Target, a putative bacterial pre-16S rRNA nuclease: MRTLGVDLGRVRIGLAVADEILRTARAVTTVVRRGEAEDLAAIAEVARDYEVTRAVVGLPLNMDGTEGPSARLARGFAPRLEAALGVPVELFDERLSSFEAESRLRARGVSARDQRGQVDAEAAAVILQGWLDRRAP

Starting binder, a 118-residue nanobody: EVQLVESGGGLVQAGGSLRLSCAASGSISNVVSQRWYRQAPGKQRELVASIGVLGRIKYVDSVKGRFTISRDNAENTLYLQMNSLKPEDTAVYYCWDEIFSPPLKKYWGQGTQVTVSS

Computed backbone of the complex, before any changes:
Amino acid sequence: MRTLGVDLGRVRIGLAVADEILRTARAVTTVVRRGEAEDLAAIAEVARDYEVTRAVVGLPLNMDGTEGPSARLARGFAPRLEAALGVPVELFDERLSSFEAESRLRARGVSARDQRGQVDAEAAAVILQGWLDRRAP
Amino acid sequence: EVQLVESGGGLVQAGGSLRLSCAASGSISNVVSQRWYRQAPGKQRELVASIGVLGRIKYVDSVKGRFTISRDNAENTLYLQMNSLKPEDTAVYYCWDEIFSPPLKKYWGQGTQVTVSS
Repeated sequence: MRTLGVDLGRVRIGLAVADEILRTARAVTTVVRRGEAEDLAAIAEVARDYEVTRAVVGLPLNMDGTEGPSARLARGFAPRLEAALGVPVELFDERLSSFEAESRLRARGVSARDQRGQVDAEAAAVILQGWLDRRAP
Repeated sequence: EVQLVESGGGLVQAGGSLRLSCAASGSISNVVSQRWYRQAPGKQRELVASIGVLGRIKYVDSVKGRFTISRDNAENTLYLQMNSLKPEDTAVYYCWDEIFSPPLKKYWGQGTQVTVSS
């Protein structure tokens, strides 16, 4: 069973995967946005290639818990992603990601300044790891 | 193509130790995870231990503290150190590799027999 993590950005969508046995998220790729249908098709190809059985989309709430433009876009995207993938999709409050999850992924030595695509995919890995960390083993 | 060959099985008395090896041949880029499974007579194949590309390890409860999974990337070899063996550990042990080539591909070894006598 694998879970796809999704960081929905304006220019790029970051993708990460994790299996539930090891409970470790890792960045896999970034999709350059070209339009919703093309974006969903690209994500679906990745989901098929990794045998994904569920997805988690980051919900970037404001610090006070209110929704800004990015959170509204994520909320609208999730049901469309669910339809395109044919698997359950959850939103995950990005404020629930832990400093420890970010530190564990950063310790793997990936520099944020090396690659813009890696930054987006690493953000997806942080979201996915936060979601895993809040679930019972 | 990847081929996996297990070795190190055999007959051992209860309380003894064995180290299983799983040598991989062929191209083994993009390993995602590696596992040991076992199948006792008349039972379904069950997970024993798993190790991921990032080093996270998982054991089933029945082997925790007794078994240690490890790998040697230079030799493309996966190990299972089995200590304090019990008759209930008697099974055929299989290694399993998961490789992303897109898509994911899974490879099984042919198995090695472990028999623990009382």

Residues were numbered sequentially along each chain, not by an antibody scheme. At the site, the nanobody's CDR2 and framework Leu47 lay against a target loop carrying Ile21, Leu22 and Thr24. CDR3 covered the target's helical Asp49 and Tyr50 and formed salt bridges with its Arg2 and Glu51. All structures and binding outcomes here were computed, with no affinity measurements behind them.

In round 1, K58Y outperformed the starting design in silico and became the parent. CDR2 residue 58 packed against the target's Ile21 both before and after. An aromatic ring probably made a better partner for this aliphatic side chain than a flexible, charged lysine.

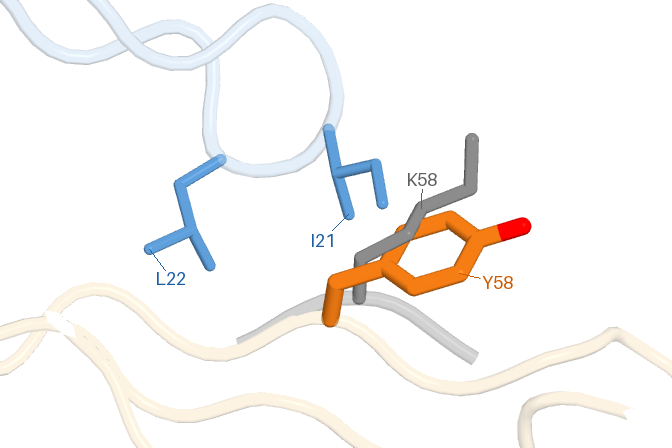
K58Y beside target Ile21 and Leu22, with the old side chain in gray, the new one in orange and target residues in blue. These views use one predicted model apiece and draw its polar contacts as dashes; the description keeps to bonds found in a majority of the models.

Round 2 combined R56E with L104Y, and the predicted effect was strongly negative. In the parent, CDR2 Arg56 touched the target's Leu22 and hydrogen-bonded to Thr24. CDR3 Leu104 nestled against target Arg2, Tyr50 and Glu51, with a backbone-to-backbone hydrogen bond to Asp49. The variant could not be placed reliably, so neither the charge reversal nor the larger ring could be singled out.

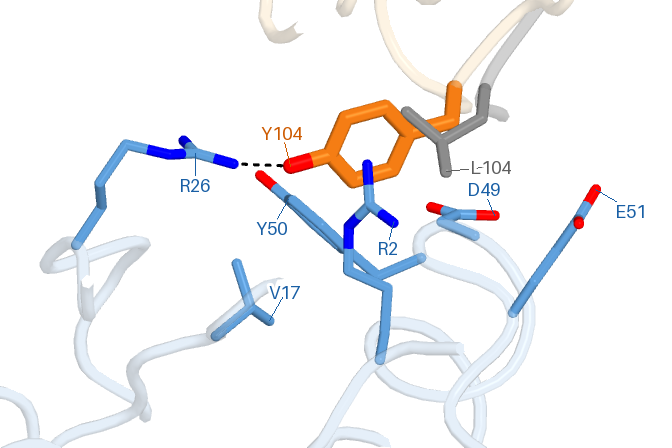
L104Y with target Arg2, Val17, Arg26, Asp49, Tyr50 and Glu51.

S50K and F100P, in round 3, scored far below the parent. Ser50 in CDR2 had only grazed the target's Ile21 and Leu22, while Phe100 in CDR3 had rested on Asp49 and Tyr50. No dependable complex emerged. Lysine may have crowded the hydrophobic loop, or proline may have cost aromatic packing and distorted CDR3.

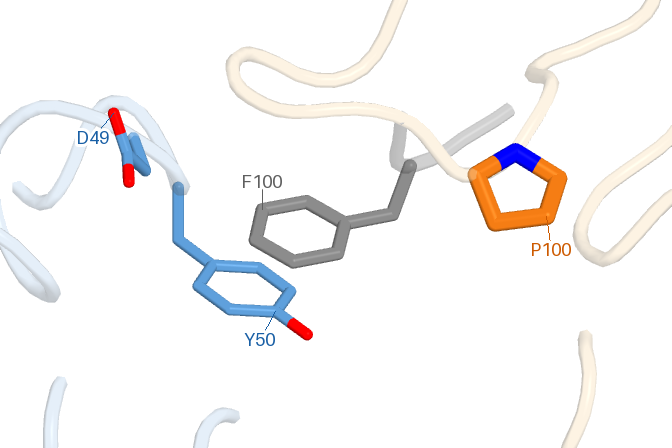
F100P laid onto the parent's pose, near target Asp49 and Tyr50.

Round 4 paired R56K with L104F and gave a much poorer predicted binder, again with an uncertain placement. Lysine preserved the charge beside the target's Thr24, and phenylalanine preserved the hydrophobicity beside Tyr50. Together with round 2, this suggested that an aromatic ring fitted badly at binder position 104, although position 56 had changed both times.

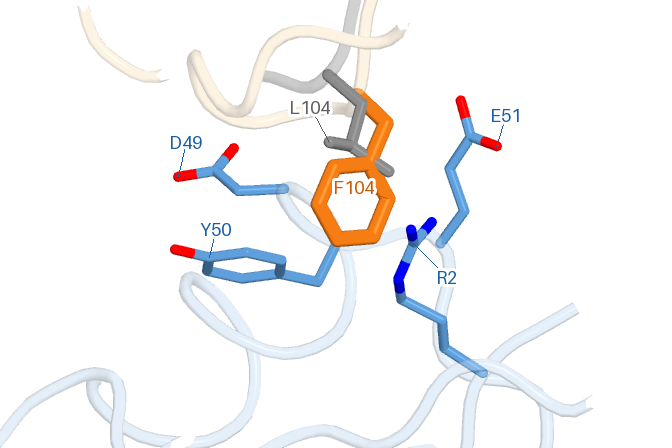
L104F laid onto the parent's pose, among target Arg2, Asp49, Tyr50 and Glu51.

In round 5, S50A with R56S scored above the parent, and both changes were carried forward. Ala50, like the serine, only brushed the target's Ile21 and Leu22. Ser56 gave up arginine's contact with Leu22 but still hydrogen-bonded to Thr24. Elsewhere, binder Val53 gained packing against target Arg26, and binder Arg35 lost a salt bridge to target Asp19. Smaller side chains may have let CDR2 settle more favorably, though their contributions were not separated.

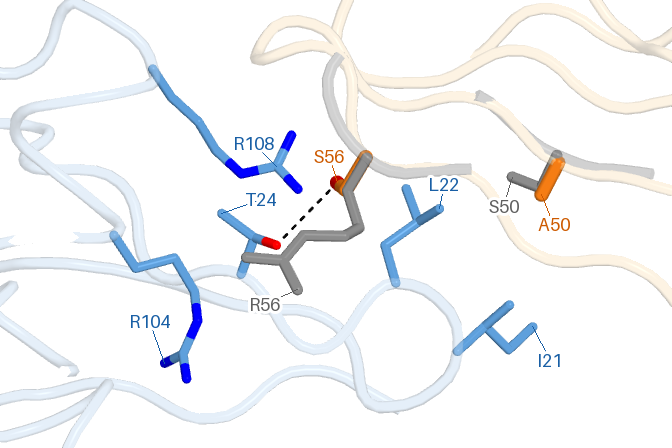
R56S and S50A with target Ile21, Leu22, Thr24, Arg104 and Arg108.

The predicted effect of Y58K with P102G, in round 6, was negative. Lys58 still reached the target's Ile21, but it undid the gain of round 1. In CDR3, Gly102 retained little of proline's contact with target Asp49, and the neighboring Pro103 lost its hold there too. Glycine may have loosened a loop that proline had kept in shape.

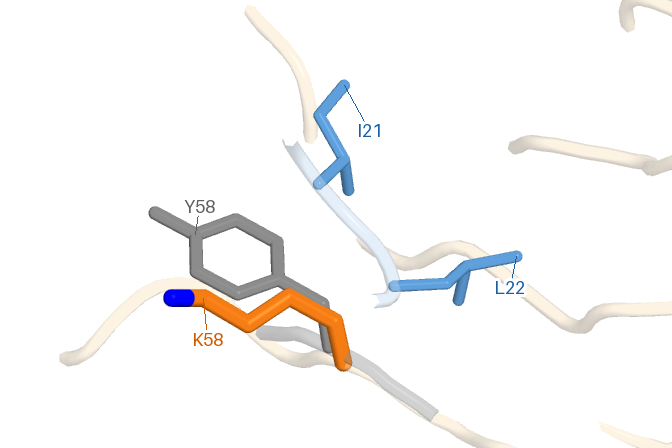
Y58K near target Ile21 and Leu22.

Round 7 tested S33L, which underperformed in silico. Ser33 in CDR1 had lightly touched the target's Arg2 and Leu22. Leucine packed against Leu22 and the binder's Arg35 regained its bridge to Asp19, but Pro102 and Pro103 both left target Asp49. The added bulk apparently bought a local contact at the expense of CDR3.

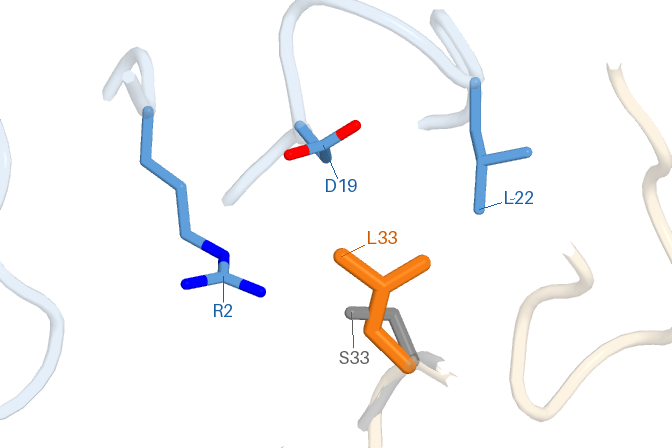
S33L with target Arg2, Asp19 and Leu22.

R35K with L104I made a poorer predicted binder in round 8. CDR1 residue 35 remained in marginal contact with the target's Ile21. Ile104 kept the backbone bond to target Asp49 and the packing on Tyr50, but no longer engaged Arg2 or Glu51. Branching nearer the backbone may have suited this spot less well than leucine's shape, though R35K could also have contributed.

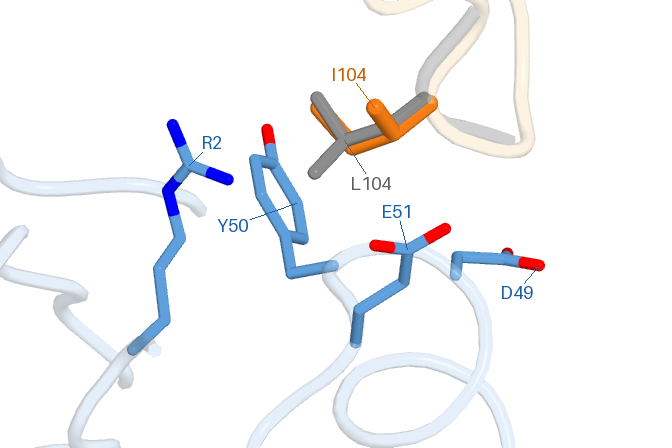
L104I with target Arg2, Asp49, Tyr50 and Glu51.

In round 9, L54H and P102K together scored below the parent. Leu54 in CDR2 had lain against the target's Arg26 and Val110, with a backbone hydrogen bond to Arg108. Histidine merely skimmed Arg108, and binder Val53 also lost Arg26. Lys102 stayed on target Asp49 and added a salt bridge to Glu45, while the Arg35 bridge returned. These charge pairs seemingly could not offset the lost CDR2 packing.

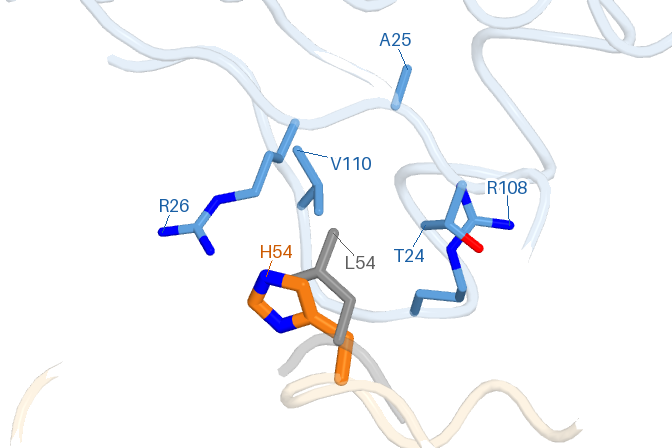
L54H with target Thr24, Ala25, Arg26, Arg108 and Val110.

Round 10 introduced S33T and S56Y, with a negative predicted effect. Thr33 formed hydrogen bonds to the target's Arg2 and Asp19, and Tyr56 traded serine's hydrogen bond to Thr24 for packing on Thr24 and Arg108. The Arg35 bridge reappeared, but binder Val53 and Pro102 lost their contacts with Arg26 and Asp49, respectively. Either larger side chain might have shifted the nanobody.

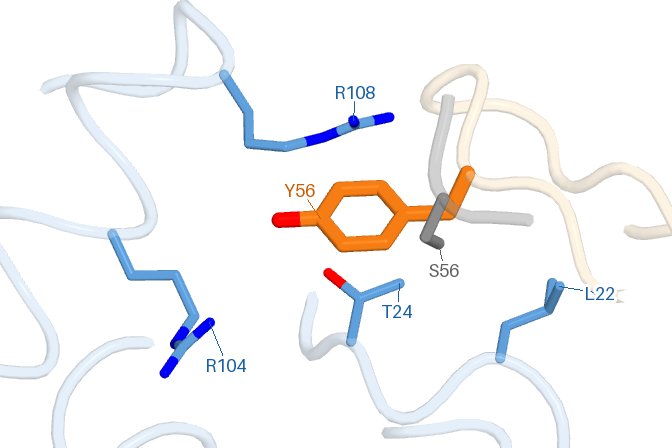
S56Y with target Leu22, Thr24, Arg104 and Arg108.

F100L alone underperformed the parent in silico in round 11. Leucine contacted the same target residues, Asp49 and Tyr50, but binder Pro103 came away from Asp49. The broad phenylalanine ring probably covered this helix end and supported CDR3 better than a smaller aliphatic group.

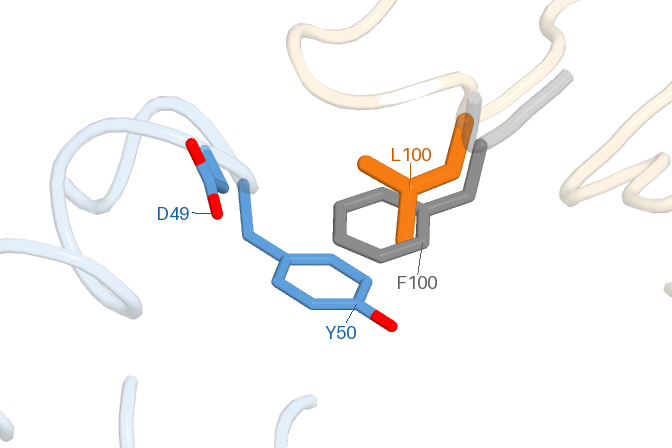
F100L beside target Asp49 and Tyr50.

In round 12, S56D scored about level with the parent and was not adopted. Aspartate kept the hydrogen bond to the target's Thr24 and added packing on Leu22 and Thr24. Binder Ala50 also closed onto Leu22, and the Arg35 bridge formed again. The extra contacts brought no predicted gain, suggesting that a short hydrogen-bonding residue sufficed here, whether neutral or acidic.

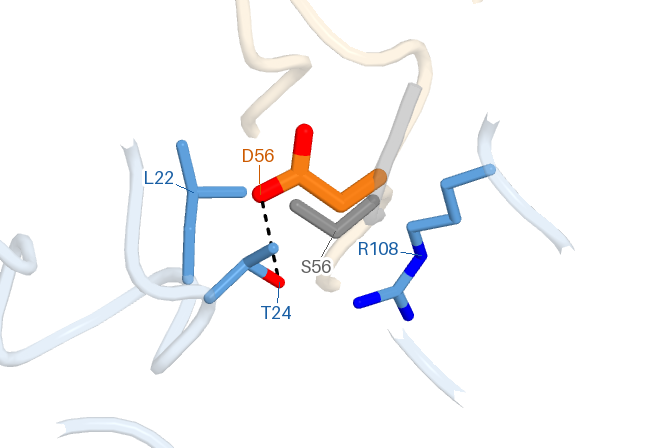
S56D with target Leu22, Thr24 and Arg108.

S33V with V53F, in round 13, was a far poorer predicted binder. Val33 packed against the target's Leu22, while Phe53 lost valine's contact with Arg26 and found no stable replacement. As with S33L, the Arg35 bridge returned and both CDR3 prolines left target Asp49. Extra bulk at position 33 was again a plausible cause, perhaps compounded by a ring too large for position 53.

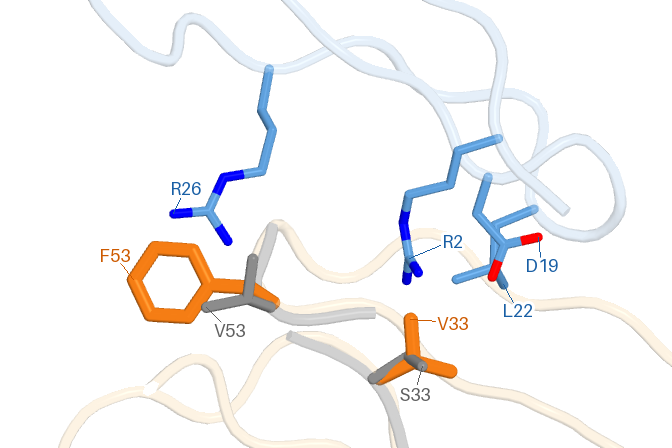
S33V and V53F with target Arg2, Asp19, Leu22 and Arg26.

Round 14 made the single change K106A, which scored far below the parent. Alanine removed the CDR3 salt bridge to the target's Glu51 and made no lasting contact. Binder Leu104 also lost Glu51, Val53 lost Arg26 and Pro102 lost Asp49. Binder Arg35 bridged to Asp19 but sat near the like-charged target Arg2. The lysine therefore appeared to help position the wider interface.

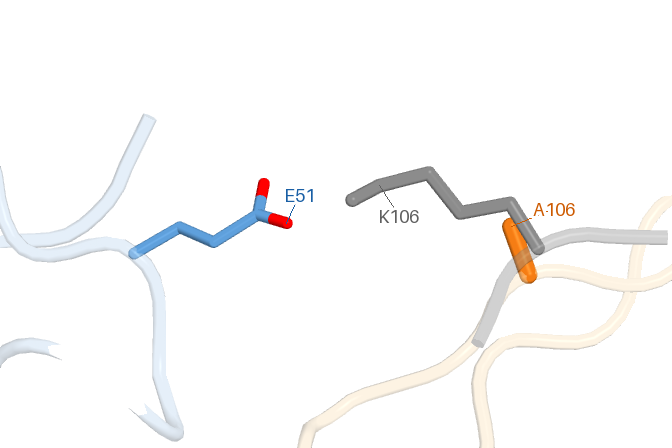
K106A beside target Glu51.

For G52T, in round 15, the predicted effect was strongly negative. Gly52 in CDR2 had scarcely met the target's Leu22. Threonine packed against it, as did binder Ala50, and the Arg35 bridge returned, but Val53 and Pro102 lost their target contacts. A side chain here may have wedged the surfaces apart or disturbed a backbone shape suited to glycine.

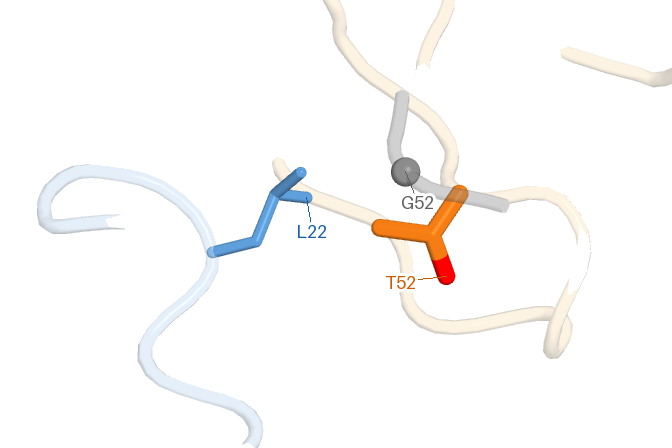
G52T beside target Leu22.

The best design overall came from round 5 and carried S50A, R56S and K58Y. It was a far better predicted binder than the starting nanobody, and its interface was modelled with confidence.

Final sequence: EVQLVESGGGLVQAGGSLRLSCAASGSISNVVSQRWYRQAPGKQRELVAAIGVLGSIYYVDSVKGRFTISRDNAENTLYLQMNSLKPEDTAVYYCWDEIFSPPLKKYWGQGTQVTVSS

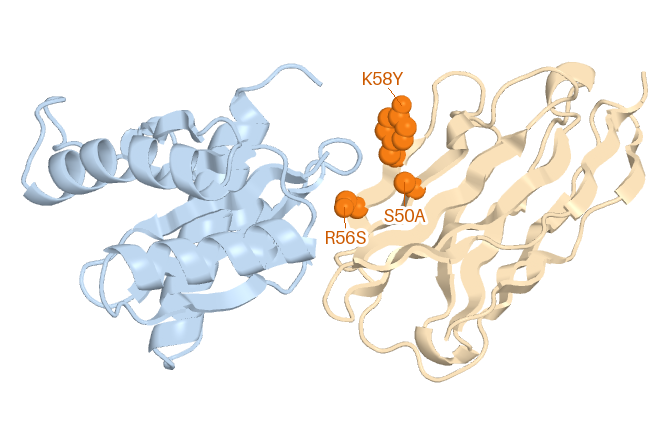
The final complex, with the target in pale blue, the binder in pale orange and side chains that differ from the start as orange spheres.

On the target's Ile21 side, the predictions favored binder Tyr58 over lysine, alongside the untested Leu47, and a short hydrogen-bonding residue at 56 for Thr24. They favored aliphatic Val53 and Leu54 against target Arg26, with Leu54 also reaching Val110 and Arg108. In CDR3, the preferred arrangement placed Phe100 on target Asp49 and Tyr50, prolines at 102 and 103 on Asp49, and Leu104 beside Tyr50 with its backbone bonded to Asp49. Lys106 supplied the positive charge for target Glu51, and the untested Glu98 the negative charge for Arg2.

The predictions disfavored removing that lysine, adding bulk at binder positions 33 and 52 and, less certainly, placing lysine at 50 or aromatic rings at 53, 54, 56 or 104. New contacts with target Leu22 or Asp19 never accompanied an improvement, and often came with lost packing on Arg26 or Asp49. The designs favored in silico kept small residues near Leu22 and held both of those outlying patches at once.